# Editing a minibinder against a response regulator domain

The binder covers a mostly helical surface of its target, a response regulatory domain-containing protein from unclassified Candidatus Omnitrophota. The site comprises a helix with exposed hydrophobic side chains, part of the C-terminal helix and a loop near the N-terminus. All structures and effects on binding described here were computed, and none was measured in a laboratory.

Target sequence: MSRKSVLVVDDDEGLLKTIKPVLLINGYSVLTATTGEKGIQIAKRQKPDLIVLDVILPGIKGRQVCQKLKEDSTTHTIPVIFLTAKDSPDDVKAELAAGAISHITKPFTNQKLLDEVKKALGS

Starting minibinder, 67 residues: SIVEFYLSIIYRGLAEEALEYLVKYQPDYKKIFEELLRELKKSLSDEDFKDVSEYMHSLFEKAEKNQ

The two are predicted to dock like this:
């Protein structure tokens, strides 16, 4: 079936254990990664329809991950949503400059997550 | 149906609230919970259903402890 797939990149495994079933229940296929490097590998191999990406990751940071994805011809069209604790105008500008289409401020509700994912995938 | 009602809430991302109200207001809540799981399973692979079932059971146990 033509399910839309979502890759979620976050080093918080507890958060992933909440996000994954919420998305699965709503008809998405879900991939997860706990590092930015693994997220890039999965994005290249599996070509998800959307990436939800934590800004703060061990090692390579989320903005760098997004930048690398946008520079690679095989992944540059995949929309990226940041998960962030910061929503200042300067932080939003930095996220847009890295190529993300939007952001979700932590803490977030499941409804906010589902709304943003739906918007990013073109409803 | 009562199952469809709770499913509609779960699909909005409100599974925790749905199960809290289910346990609080429905005398047959254990049976309804099993029906909810059966409905969710219909659209999921076995592997994905394991993740969803674990999530739903954790919320259900929390709802039972809170009553």
């Amino acid at each position: 079936m033509s399910r839309k797939s979502v890759l979620v990149v976050d080093d918080d495994e507890g958060l992933l254990k909440t996000i994954k079933p919420v998305l699965l229940i709503n008809g998405y296929s879900v991939l997860t990664a706990t590092t930015g490097e693994k997220g890039i590998q999965i994005a290249k191999r599996q070509k998800p329809d959307l990436i939800v990406l934590d800004v703060i990751l061990p090692g390579i940071k989320g903005r760098q991950v997004c930048q690398k994805l946008k520079e690679d011809s095989t992944t540059h069209t995949i929309p990226v949503i940041f998960l962030t604790a910061k929503d200042s105008p300067d932080d939003v500008k930095a996220e847009l400059a890295a190529g993300a289409i939007s952001h979700i401020t932590k803490p977030f509700t499941n409804q906010k997550l589902l709304d943003e994912v739906k918007k990013a995938l073109g409803s | 149906s009562i199952v469809e009602f709770y499913l509609s809430i779960i699909y909005r991302g409100l599974a925790e609230e749905a199960l809290e109200y289910l346990v609080k207001y429905q005398p047959d809540y254990k049976k309804i919970f099993e029906e909810l799981l059966r409905e969710l399973k219909k659209s999921l692979s076995d592997e994905d259903f394991k993740d969803v079932s674990e999530y739903m059971h954790s919320l259900f146990e929390k709802a039972e402890k809170n009553q």

In the starting model, the binder's first, third and fourth helices met the target's hydrophobic patch of Pro21, Val22, Leu24 and Ile25. Around it, the binder reached target Arg3, Lys20, Asn26, Asn110 and Gln111. Each variant was made from the running best and compared with it.

## 1. R12Q + Y55W

With R12Q + Y55W, predicted affinity increased sharply, and the variant became the running best. In the binder's fourth helix, Trp55 lay against target Pro21, Val22 and Ile25, as tyrosine had, and its larger ring may have covered them more fully. Gln12, in the first helix, only grazed target Gln111 and Leu114, like the arginine before it. Binder Ile10 eased away from Ile25. Neither edit was tested alone.

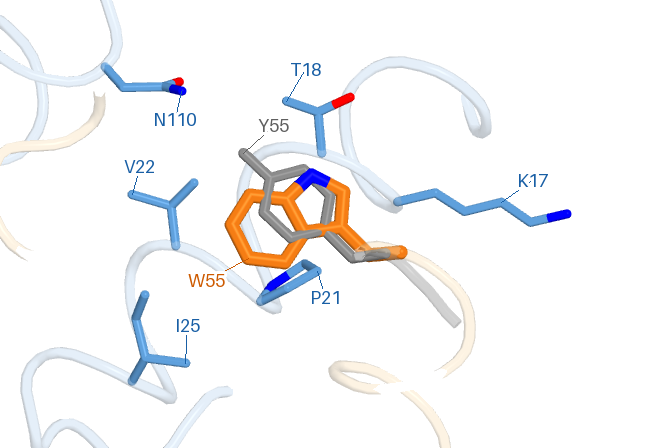
Y55W near target Pro21, Val22 and Ile25, with the old side chain in gray, the new one in orange and target residues in blue. The close-ups each come from a single predicted structure, whose polar contacts are dashed; only those that persist from model to model count as bonds in the text.

## 2. I10T + L44N

I10T + L44N was predicted to impair binding severely, and the model could not place the binder reliably. Binder Ile10 had only brushed target Ile25, whereas Leu44, in the loop before the fourth helix, had rested on target Leu24. Both edits added polarity, and asparagine would plausibly be a poor partner for that leucine.

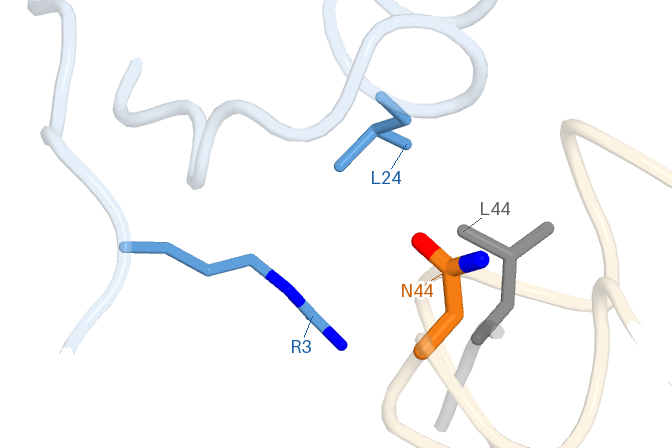
L44N with target Arg3 and Leu24.

## 3. G13N + L14F

Predicted affinity decreased greatly with G13N + L14F, both in the loop after the binder's first helix. Gly13 had made a backbone hydrogen bond to target Asn110; Asn13 instead bonded to target Asn26 and Gln111 and touched Leu114. Phe14 did not sustain leucine's contact with Gln111. Binder Tyr11 also lost its hydrogen bond to Asn26, and binder Leu40 left Ile25, suggesting that the new contacts came at the expense of the wider fit.

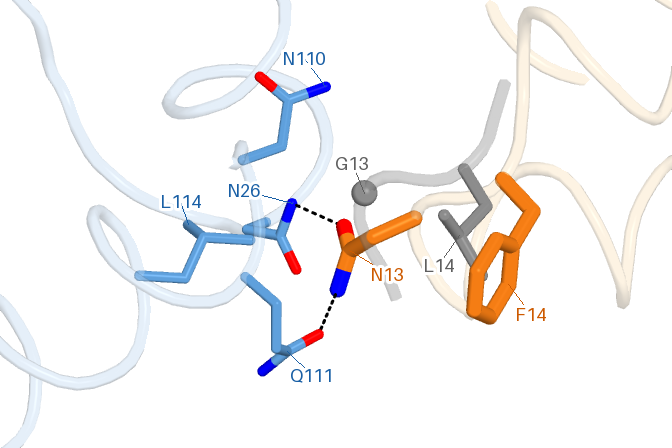
G13N + L14F with target Asn26, Asn110, Gln111 and Leu114.

## 4. G13A + S43N

G13A + S43N was expected to reduce affinity substantially. Binder Ala13 leaned on target Asn110 and Gln111 without glycine's hydrogen bond, and binder Leu14 lost Gln111. In the third helix, Asn43 preserved serine's backbone hydrogen bond to target Arg3. The contact losses thus centred on the loop, where even a methyl group may have been intrusive.

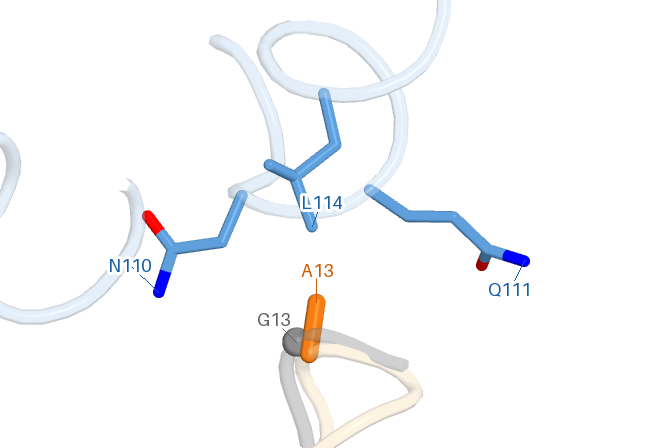
G13A with target Asn110, Gln111 and Leu114.

## 5. Y11D + D48S

A large decrease in predicted affinity followed Y11D + D48S, and no dependable complex emerged. Tyr11, in the binder's first helix, had covered target Ile25 and made a backbone hydrogen bond to Asn26. Asp48, in the fourth, had touched target Leu24. A short, charged aspartate would cover Ile25 poorly, although the shortening to Ser48 may also have contributed.

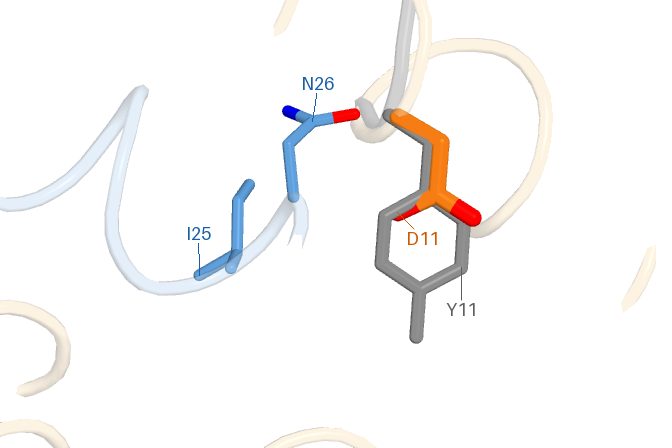
Y11D laid onto the earlier design's pose, with target Ile25 and Asn26.

## 6. Y11W + D51R

Y11W + D51R was predicted to impair binding strongly and left the binder's placement uncertain. Asp51, in the binder's fourth helix, had formed a salt bridge with target Lys20, which arginine would be expected to repel. Tryptophan may also have been too broad for Tyr11's place beside target Ile25 and Asn26.

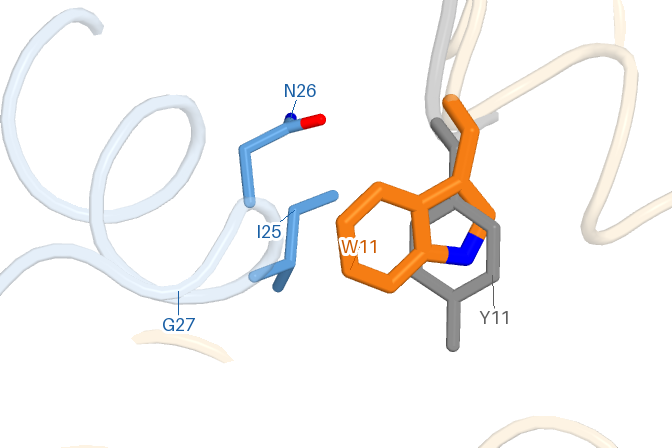
Y11W superimposed on the earlier design's pose, with target Ile25, Asn26 and Gly27.

## 7. L14F + D48R

For L14F + D48R, predicted affinity decreased steeply, with no reliable binding arrangement. Binder Leu14 had rested on target Gln111, a contact that phenylalanine had not held in variant 3. Replacing binder Asp48, which lay on target Leu24, with arginine probably also brought positive charge close to target Lys20.

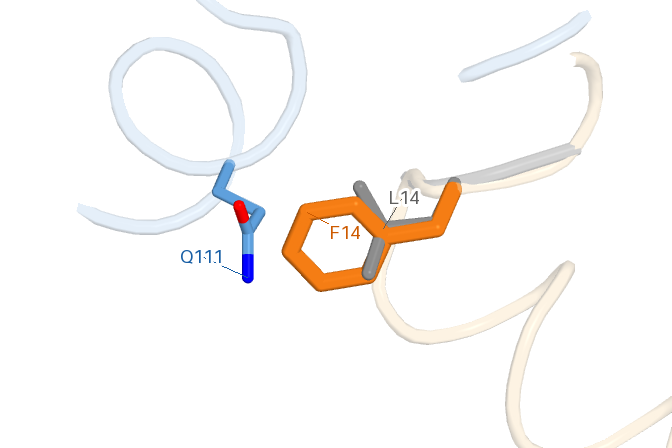
L14F overlaid on the earlier design's pose, with target Gln111.

## 8. Y11K + L40F

Y11K + L40F was expected to enhance affinity and became the running best, with Gln12 and Trp55 carried forward. Binder Lys11 retained tyrosine's contact with target Ile25, presumably through its hydrocarbon stem, and the backbone hydrogen bond to Asn26. In the third helix, Phe40 met Ile25 as leucine had, perhaps more fully. Binder Asp48 gained a salt bridge to target Lys20, while Gly13 lost its hydrogen bond to Asn110. The gain could not be assigned to either edit.

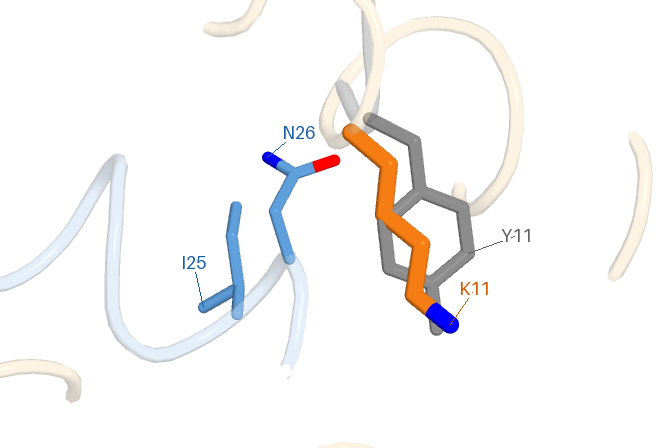
Y11K with target Ile25 and Asn26.

## 9. I10E + L14V

Predicted affinity decreased markedly with I10E + L14V. Binder Glu10 barely reached target Ile25, as had been true of isoleucine, while Val14 failed to hold leucine's contact with target Gln111. Valine may have been too short, and a charge at position 10 may have disturbed the binder's own packing.

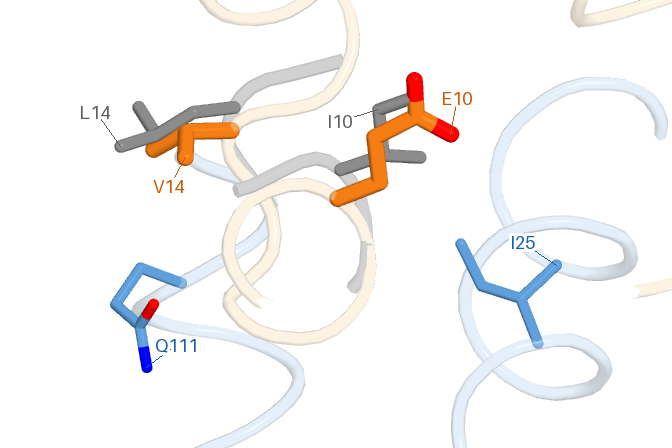
I10E + L14V with target Ile25 and Gln111.

## 10. K11E + L14R

K11E + L14R was predicted to impair binding. Binder Glu11 kept the backbone hydrogen bond to target Asn26 but lost lysine's packing on Ile25, consistent with a shorter hydrocarbon stem. Arg14 maintained leucine's contact with target Gln111. Farther away, the salt bridge between binder Asp48 and target Lys20 disappeared.

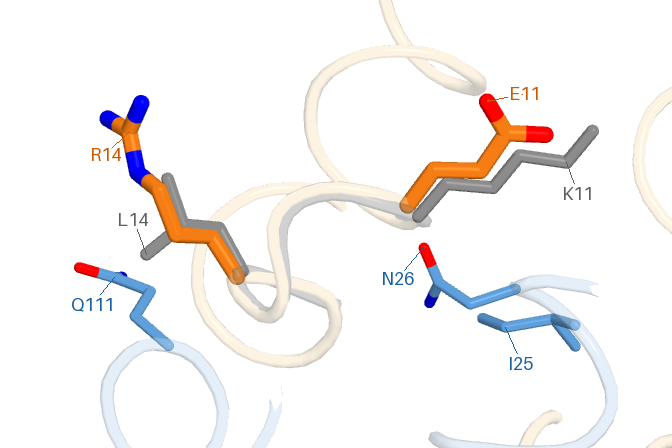
K11E + L14R with target Ile25, Asn26 and Gln111.

## 11. G13N + F40Y

G13N + F40Y was expected to reduce affinity greatly, and the model settled on no trustworthy complex. Binder Gly13 had been skimming target Asn110, Gln111 and Leu114, where an added side chain could crowd the loop. Tyrosine at position 40 would also bring a polar hydroxyl toward the hydrophobic contact between Phe40 and target Ile25.

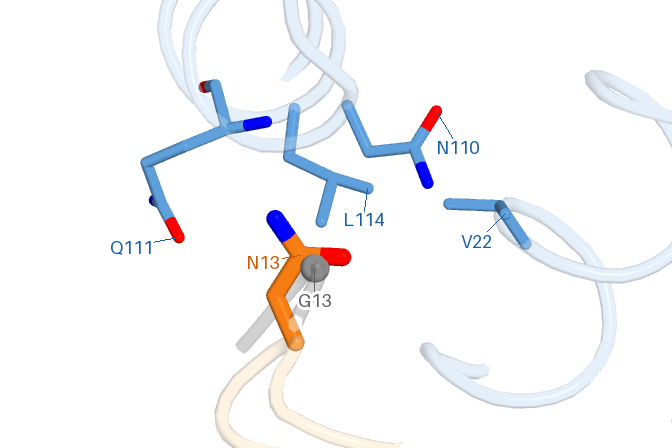
G13N with target Val22, Asn110, Gln111 and Leu114.

## 12. G13S + L44Q

With G13S + L44Q, predicted affinity decreased sharply and the binder's position became unreliable. Serine added a side chain where binder Gly13 had lightly touched the target's C-terminal helix, and glutamine replaced the leucine resting on target Leu24. Both changes resembled earlier unfavorable ones, so either could have been responsible.

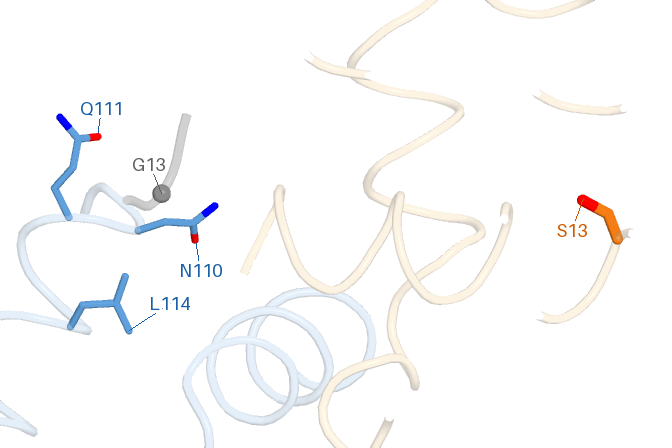
G13S laid onto the earlier design's pose, with target Asn110, Gln111 and Leu114.

## 13. F40A + V52Y

F40A + V52Y was predicted to impair binding severely, yielding no credible complex. Binder Val52, in the fourth helix, had nestled among target Pro21, Leu24 and Ile25, a space probably too tight for tyrosine. Alanine simultaneously removed the ring with which binder Phe40 had covered Ile25.

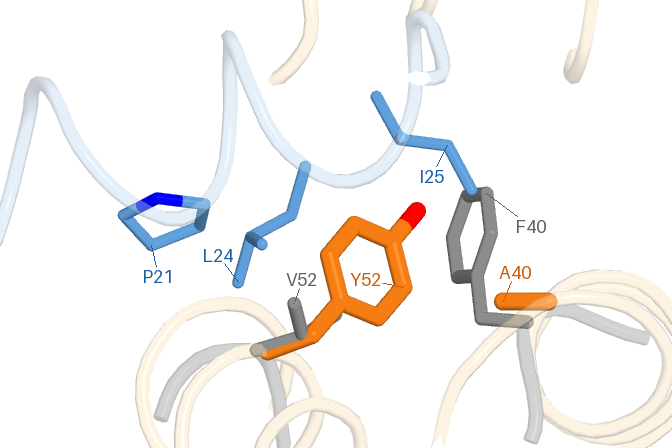
F40A + V52Y with target Pro21, Leu24 and Ile25.

## 14. F40L + D51H

Predicted affinity decreased with F40L + D51H. The restored binder Leu40 still touched target Ile25. His51 stayed against target Lys20 but lacked aspartate's salt bridge, and the bridge from binder Asp48 was lost too. Weaker charge pairing was a plausible cause, though the smaller side chain at position 40 may have mattered as well.

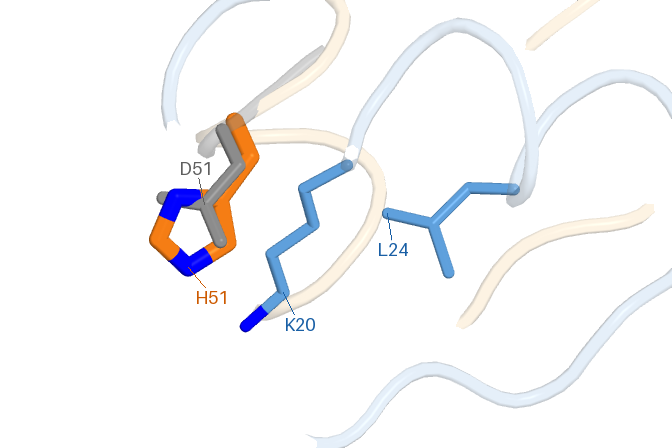
D51H with target Lys20 and Leu24.

## 15. K11F + D48Y

K11F + D48Y was expected to reduce affinity substantially, and the binder could not be placed with confidence. Binder Asp48 had paired with target Lys20 and touched Leu24; tyrosine removed that charge and added bulk. Phenylalanine resembled the original Tyr11 that had lain on target Ile25, making position 48 the likelier, but unproven, source of the loss.

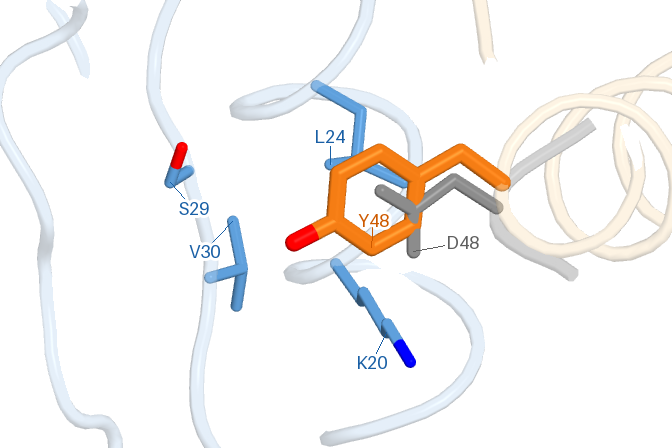
D48Y superimposed on the earlier design's pose, with target Lys20, Leu24, Ser29 and Val30.

## 16. I10V + D51N

I10V + D51N produced a large decrease in predicted affinity. Binder Val10, like isoleucine, made only glancing contact with target Ile25. Asn51 lay against target Lys20 and Leu24, but neither it nor binder Asp48 formed a salt bridge. Because asparagine is close to aspartate in size, the result suggested a role for the negative charge, although I10V could have contributed.

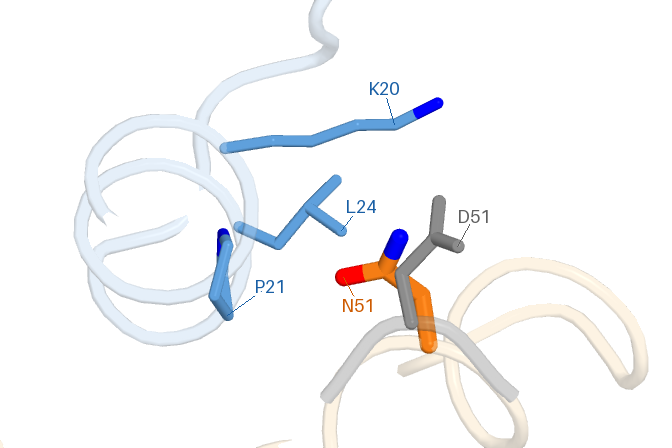
D51N with target Lys20, Pro21 and Leu24.

## The final design and what the target favors

Variant 8 was the best overall, differing from the start by Y11K + R12Q + L40F + Y55W. Its predicted affinity was much higher than that of the starting design, and its interface was modelled with confidence.

Final sequence: SIVEFYLSIIKQGLAEEALEYLVKYQPDYKKIFEELLREFKKSLSDEDFKDVSEWMHSLFEKAEKNQ

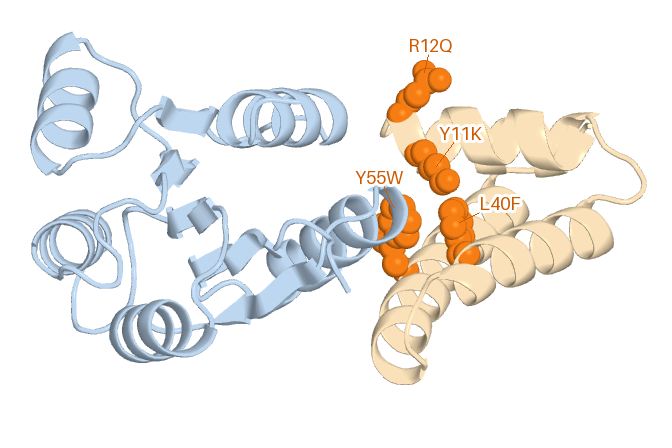
The final complex, with the target in pale blue, the binder in pale orange and side chains that differ from the start as orange spheres.

Because edits always came in pairs, preferences at single positions remain inferences. The predictions favor close hydrophobic coverage of target Pro21, Val22, Leu24 and Ile25. On the binder, this means a large aromatic residue at 55, phenylalanine at 40, leucine at 44 and a compact valine at 52. Position 11 appears to suit a side chain such as lysine, long enough to lie on Ile25 while a backbone hydrogen bond engages Asn26.

At the edges, the predictions favor binder Asp48 and Asp51 opposite target Lys20, Gly13 and Leu14 beside the target's C-terminal helix, and retention of Ser43's backbone hydrogen bond to target Arg3. They argue against neutralizing or reversing either aspartate, giving position 13 a side chain, placing polar residues at 44 or acidic ones at 11, and enlarging position 52. Binder Ile10 also seems worth keeping, although its slight target contact does not explain why.